Engineer: The target is biogenesis of lysosome-related organelles complex 1 subunit 2, from Flavobacteriaceae.

Target sequence: METTQQLTQERRRAVYDRSPDTSRFEDQSALVLRLERNEKYVRQLRDKLNSYVCEPNTYSLFERLQTLKNGLDSFSRNNHEIIAAIRDHRKTVEDYVDKVKQQFSEFNELRKDVDEYVDVARNY

Starting nanobody, numbered sequentially: DVQLQASGGGSVQAGGSLRLSCVASQNISDFNSMGWYRQVPGSQRERVALIRSSGALYAGSVEGRFTISRDNAKNSIYLQMNNLKPEDSAVYYCRANYTSKYWGQGTQVTVSS

A model of the two together, with the target as the first chain:
Amino acid sequence: METTQQLTQERRRAVYDRSPDTSRFEDQSALVLRLERNEKYVRQLRDKLNSYVCEPNTYSLFERLQTLKNGLDSFSRNNHEIIAAIRDHRKTVEDYVDKVKQQFSEFNELRKDVDEYVDVARNY
Amino acid sequence: DVQLQASGGGSVQAGGSLRLSCVASQNISDFNSMGWYRQVPGSQRERVALIRSSGALYAGSVEGRFTISRDNAKNSIYLQMNNLKPEDSAVYYCRANYTSKYWGQGTQVTVSS
């Protein structure tokens, strides 16, 4: 891997902790690309939740579905704002460090929560 | 670093109720999500409830019995626990979604039959 993720275990000294590292300007570009990639996945997750196989058959599943859809929409809005602020040079990644970390963690939690819903809805 | 302090635990008989509180050292409106977790000795922590601006999600084992809520003015989240069962006995922790190293001491909940 010739990017910042280049070595398997040993390259892990510098970028090994998988928290976002915002100490460099090159890291800023990589973080924006990751935010954009996560946005694409969020749109895919959103489309998946609209599919027939995810249709809820209980009120509890219906509420859970609506909560997840609204969460994905909120995530996307926050994501776009951060990317735009960085690209328009209004703010650096350093100005948004905590927000970027929250977006990465939130993406992981949303993905898991959507996967759990889909699993329940398909196996029901 | 954000400090999160959970309180409100105690001993209660099965069928009883408890309300847990968690106060943060900084403005909780800065966090996208916050949650309650619990741990029985020898087991991994499990997420019991999560609250986002979009709504709340619950573990299946507590759905319908527990309610998470958020009060930005008091910098607090709460967990209302109704119809408690012995299997709900655990140490309960609160957490913001990215604060990785601060679990704090938690608050013990003990439900006797």
């Amino acid at each position: 891997m010739e990017t910042t993720q280049q070595l398997t275990q040993e390259r892990r000294r510098a970028v090994y902790d998988r928290s976002p590292d915002t100490s460099r300007f090159e890291d800023q570009s990589a973080l924006v690309l990751r935010l954009e990639r996560n946005e694409k996945y969020v749109r895919q997750l959103r489309d998946k939740l609209n599919s027939y196989v995810c249709e809820p058959n209980t009120y509890s599943l219906f509420e859970r579905l609506q909560t997840l859809k609204n969460g994905l929409d909120s995530f996307s809005r926050n994501n776009h704002e951060i990317i735009a602020a960085i690209r328009d040079h209004r703010k650096t990644v350093e100005d948004y460090v905590d927000k970027v970390k929250q977006q990465f963690s939130e993406f992981n939690e949303l993905r898991k929560d959507v996967d759990e819903y889909v699993d329940v809805a398909r196996n029901y | 670093d954000v400090q999160l302090q959970a309180s409100g635990g105690g001993s209660v008989q099965a069928g009883g109720s408890l309300r847990l509180s968690c106060v943060a050292s900084q403005n909780i409106s800065d966090f996208n999500s916050m949650g309650w977790y619990r741990q029985v000795p020898g087991s991994q922590r499990e997420r019991v409830a999560l609250i986002r601006s979009s709504g709340a999600l619950y573990a299946g084992s507590v759905e319908g019995r527990f309610t998470i809520s958020r009060d930005n003015a008091k910098n607090s989240i709460y967990l209302q626990m109704n119809n408690l069962k012995p299997e709900d006995s655990a140490v309960y922790y609160c957490r913001a979604n990215y604060t990785s190293k601060y679990w704090g001491q938690g608050t013990q909940v003990t439900v006797s039959s």

Analyst: Every structure and binding outcome here is computed, not measured.

Engineer: What is the expected effect of F31L/S54D? In the binder, F31 in CDR1 grazes target Q102, and S54 in CDR2 rests against target N70.

Analyst: It is expected to diminish binding greatly, and no reliable pose emerges. A negative charge may be unwelcome beside target N70, but the two changes can't be separated.

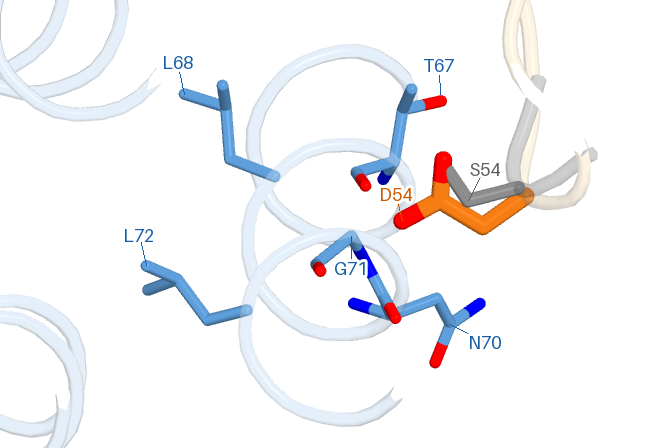
S54D near target T67, N70 and G71, with the old side chain gray, the new one orange and target residues blue. Dashes in these pictures mark polar contacts in a single prediction; the description keeps to bonds found in a majority of the models.

Engineer: Say we make F31L/N97P. N97, in CDR3, has a backbone hydrogen bond with target S105 and also bonds to E106. Gain, loss or no real change?

Analyst: A predicted loss, with no dependable pose. Proline cannot donate hydrogen bonds, which could matter here, though F31L may contribute.

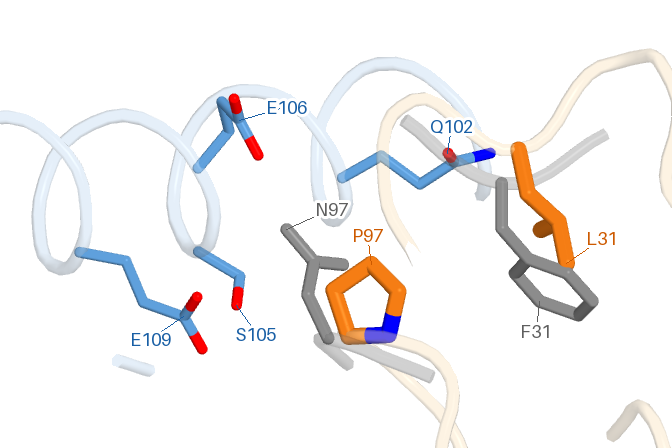
N97P and F31L with target Q102, S105, E106 and E109.

Engineer: How does binding shift with S53F/G55D/L57T? In CDR2, S53 brushes target S74, G55 brushes target T67, and L57 lies against target T67, L68 and D113.

Analyst: It shifts far downward in the prediction, and the binder's placement is uncertain. Lost leucine packing, added bulk or the new charge could each be responsible.

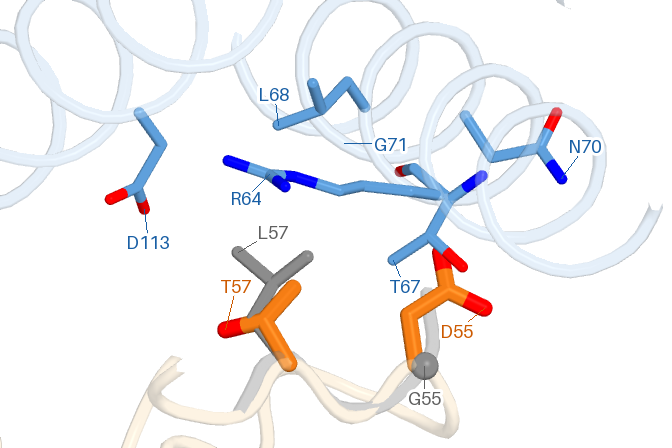
L57T and G55D with target R64, T67, L68 and D113.

Engineer: Would A56I disrupt binding? This CDR2 alanine only just reaches target T67.

Analyst: Yes, modelled binding is severely disrupted, with no credible pose. So faint a contact doesn't explain that; perhaps a branched side chain distorts the loop.

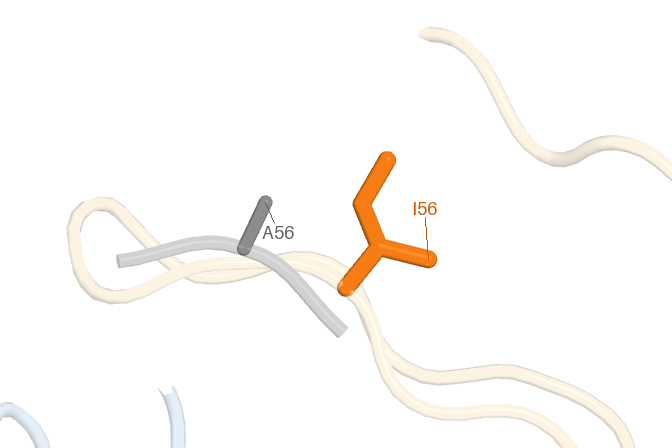
A56I in the binder, with no target residue near enough to draw.

Engineer: What happens with R52W/S54P? R52, in CDR2, forms salt bridges with target E106 and D113 and leans on E106 and L110. S54 meets target N70.

Analyst: Predicted binding deteriorates, and no pose is trustworthy. Tryptophan cannot replace those salt bridges, and proline may bend the loop unfavorably.

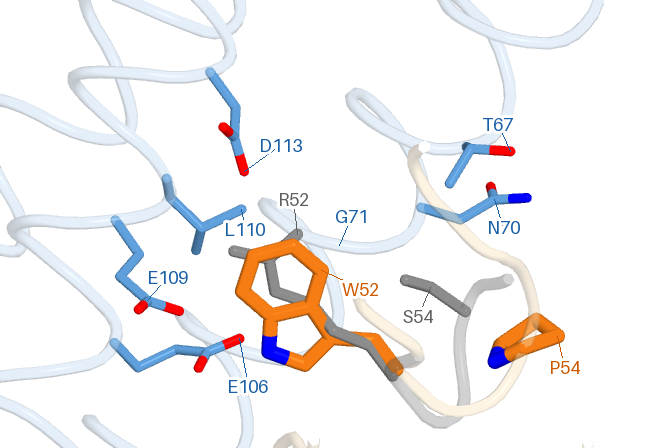
R52W and S54P with target N70, E106, L110 and D113.

Engineer: Is D30G/A56P worse than the parent, still our starting design? D30, in CDR1, has a backbone hydrogen bond with target Q102, while A56 skims target T67.

Analyst: Yes, far worse by prediction, with no clear docking. Glycine may loosen one loop while proline constrains another.

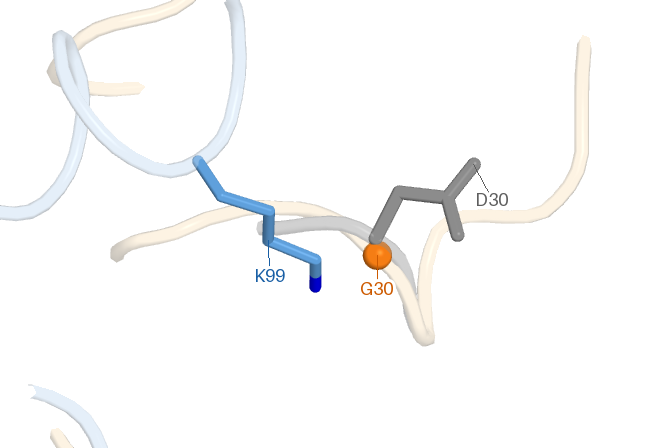
D30G beside target K99.

Engineer: What should we expect from D30Y alone, given that backbone bond to target Q102?

Analyst: Essentially no effect on predicted binding. Y30 keeps the bond, adds another backbone bond with target K99, and lies against target D98 and K99. Extra contact need not bring an advantage.

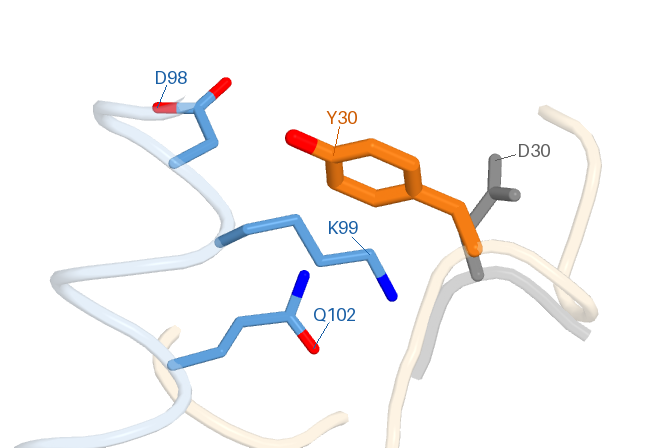
D30Y with target D98, K99 and Q102.

Engineer: Say we put D30S at that same spot. Gain, loss or neither?

Analyst: No real change is predicted. S30 only grazes target Q102. Binder R52 loses its salt bridge to target E106, binder N97 loses its backbone bond with target S105, and binder Y98 trades target K101 for S105. The aspartate's charge appears dispensable.

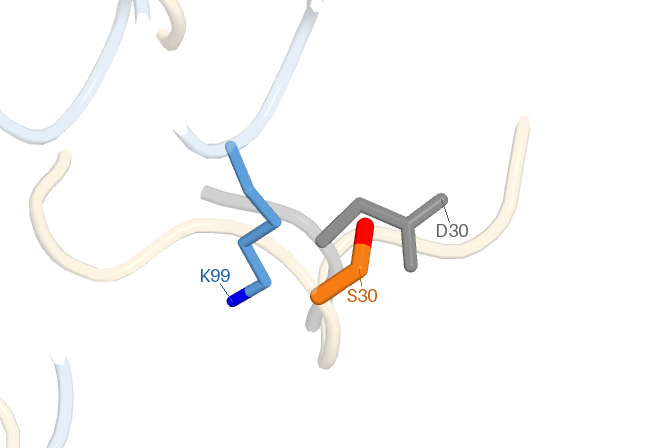
D30S beside target K99.

Engineer: Does binding shift with L50P/G55N? L50, in CDR2, lightly contacts target E109 and D113, as G55 does target T67.

Analyst: Computed binding shifts sharply downward, without a settled pose. Proline might disturb the strand leading into the loop, or position 55 might need glycine.

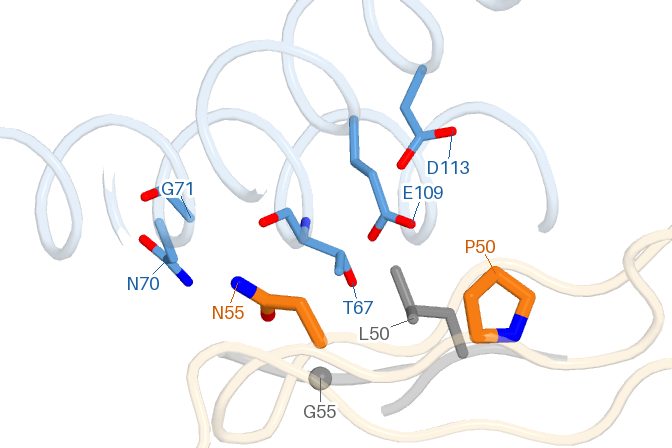
L50P and G55N with target T67, N70, E109 and D113.

Engineer: Would G55T alone, at the edge of target T67, disrupt binding?

Analyst: Yes, severely in the prediction, leaving no reliable contacts to read. Every candidate replacing G55 fares badly, so the loop may need glycine's small size or backbone freedom.

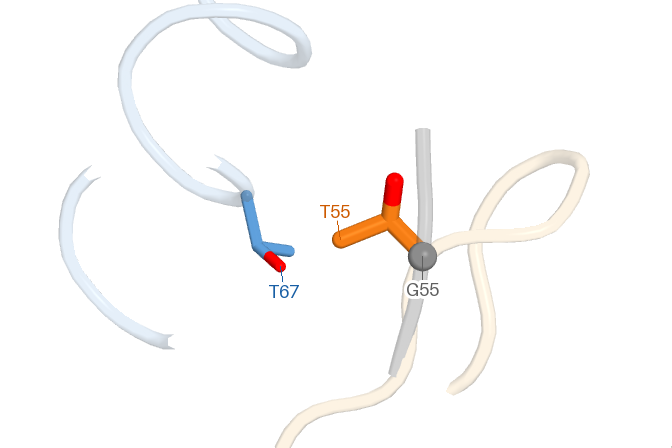
G55T beside target T67.

Engineer: What happens when the binder carries L50I, changing the leucine that skims target E109 and D113?

Analyst: Predicted binding improves, and this candidate becomes the parent. I50 has no consistent target contact, and binder L57 loses its packing against target L68, so the contacts don't explain the gain. Isoleucine may suit the strand better.

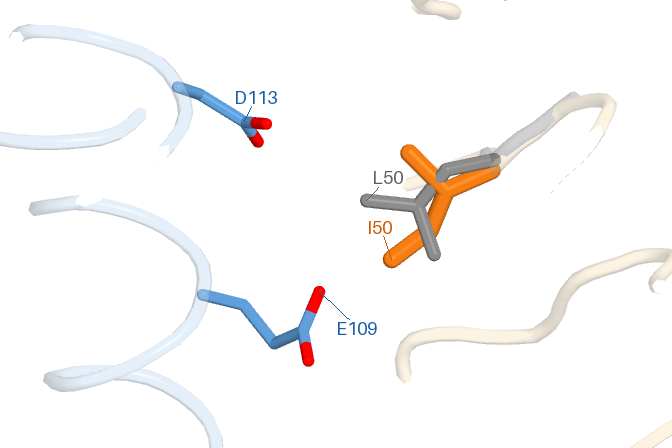
L50I with target E109 and D113.

Engineer: Is R52Y/S100G worse than this new parent? R52 bridges to target E106 and D113 and touches L110. S100, in CDR3, has no lasting target contact.

Analyst: Yes, it is predicted to be far worse, with no convincing pose. Losing the salt bridges is a plausible cause, but neither change is isolated.

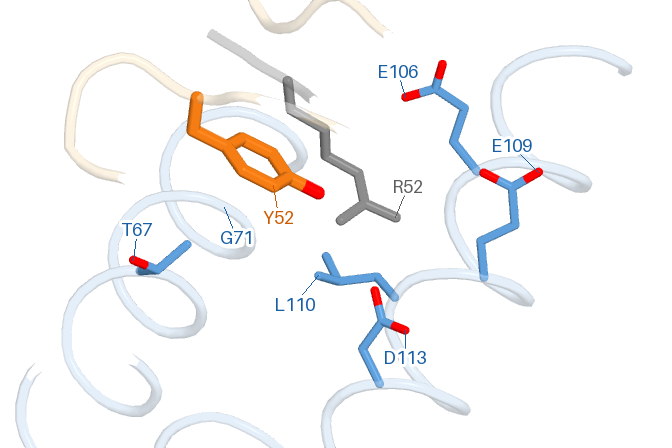
R52Y with target E106, E109, L110 and D113.

Engineer: What is the expected effect of I50L/A56P? I50 makes no stable target contact, and A56 just brushes target T67.

Analyst: Much weaker binding is expected, and the pose is unresolved. This undoes the helpful isoleucine while adding a proline that may strain the loop in this setting.

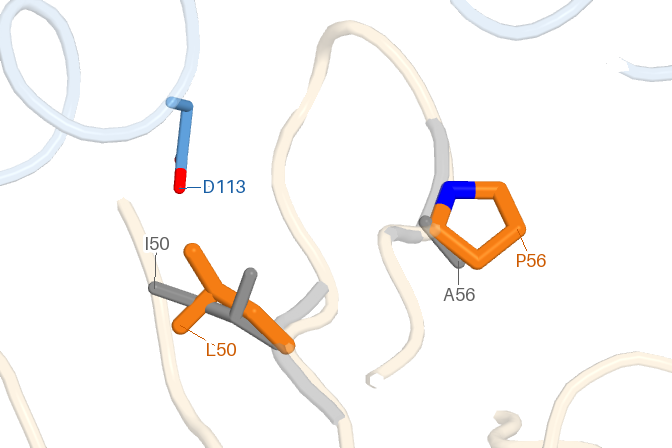
I50L and A56P with target D113.

Engineer: Say we combine R52Y/S54A/A56P. That replaces the arginine bridging target E106 and D113, the serine on target N70 and the alanine by target T67. Gain, loss or no real change?

Analyst: A predicted gain, so all three join I50 in the parent. Y52 lies against target E106, E109 and L110, hydrogen-bonding to D113 and the backbone of E109 and L110. A54 and P56 keep their predecessors' contacts. Binder I50 now meets target E109 and binder L57 regains target L68, though binder S33 loses its hydrogen bond to target E106.

Both R52Y and A56P appear in earlier losing candidates, so context seems decisive. Perhaps the altered loop positions the tyrosine to use both ring and hydroxyl.

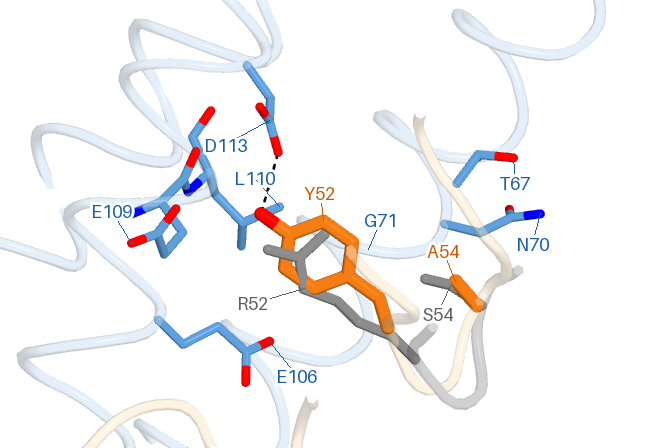
R52Y and S54A with target N70, E106, E109, L110 and D113.

Engineer: How does binding shift with I50L alone, now that I50 rests against target E109?

Analyst: Steeply downward in the prediction, with no secure pose. The two side chains are the same size, so branching next to the backbone probably matters.

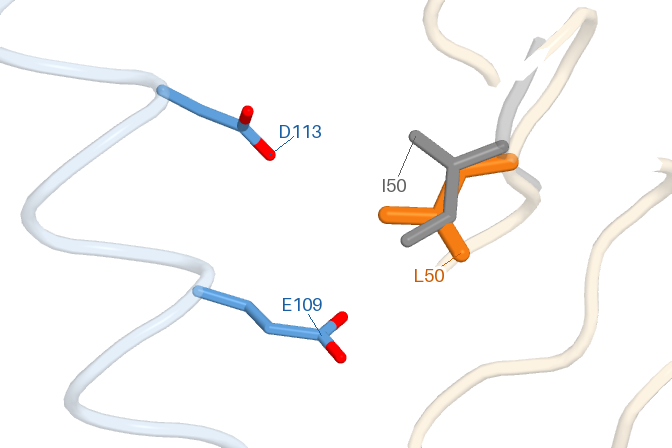
I50L with target E109 and D113.

Engineer: Would F31I/S100G disrupt binding? F31 grazes target Q102, and S100 still has no regular partner on the target.

Analyst: No, it enhances predicted binding, and both changes are kept. I31 still grazes target Q102, and G100 brushes target S105. In CDR3, R95 gains a salt bridge to target E109, N97 settles against that same glutamate, and T99 reaches target D98. Binder I50, L57 and Y98 lose their packing with target E109, L68 and K101, respectively. Glycine may let CDR3 rearrange, but neither change can take sole credit.

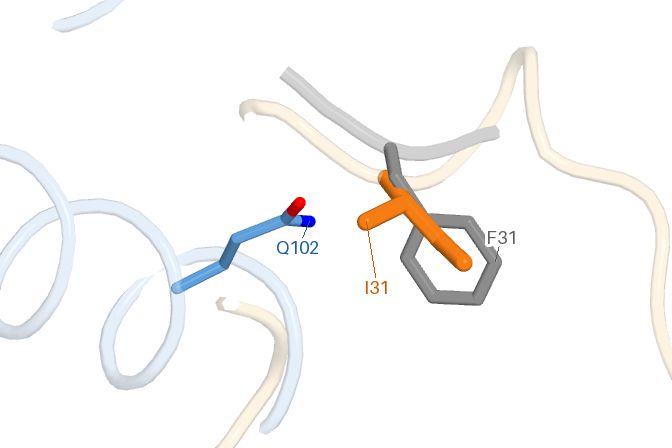
F31I beside target Q102.

Engineer: What happens with D30G/Y98H? D30 has its backbone bond with target Q102, and Y98 in CDR3 leans on the same glutamine.

Analyst: Modelled binding deteriorates greatly, and the placement is unreliable. Glycine may loosen CDR1, or the smaller histidine may pack less well.

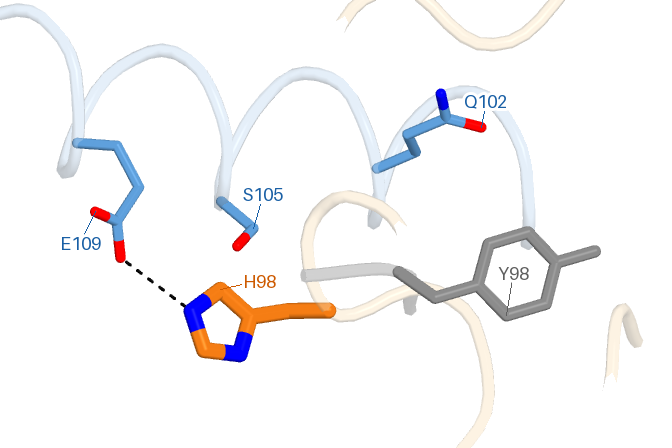
Y98H with target Q102, S105 and E109.

Engineer: Which candidate comes out best overall?

Analyst: The one carrying F31I/L50I/R52Y/S54A/A56P/S100G. It is predicted to bind far better than the start, with a confidently modelled interface.

Its sequence: DVQLQASGGGSVQAGGSLRLSCVASQNISDINSMGWYRQVPGSQRERVAIIYSAGPLYAGSVEGRFTISRDNAKNSIYLQMNNLKPEDSAVYYCRANYTGKYWGQGTQVTVSS

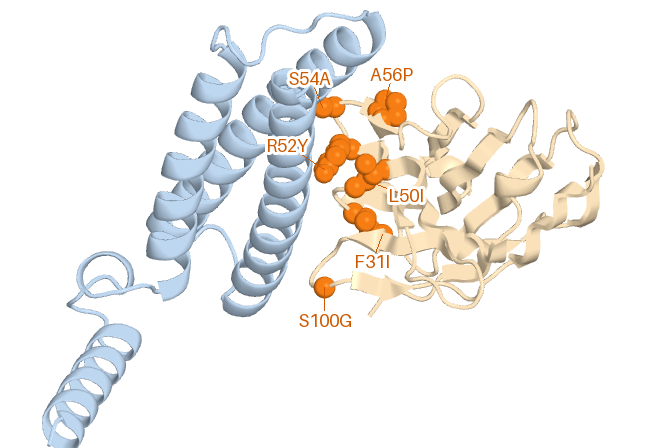
The whole final complex, with the target pale blue, the binder pale orange and side chains that differ from the start as orange spheres.

Engineer: What does this target want from a binder?

Analyst: The predictions favor covering the target's acidic helical patch of E106, E109 and D113, along with L110. Binder Y52 supplies a ring and hydrogen bonds there, while framework R47 and CDR3 R95 supply salt bridges. That tyrosine is favored only in the company of I50, A54 and P56. On one flank, binder A54 meets target N70 and binder L57 covers target R64 and T67. On the other, binder D30 and N32 have backbone bonds with target Q102, against which binder Y98 rests.

They also favor isoleucine over leucine at binder position 50, glycine at 55, and I31 paired with G100. Position 30 tolerates tyrosine or serine in the starting design. They argue against A56I and G55T and, less certainly because other changes came along, against glycine at 30 and proline at 50, 54 or 97.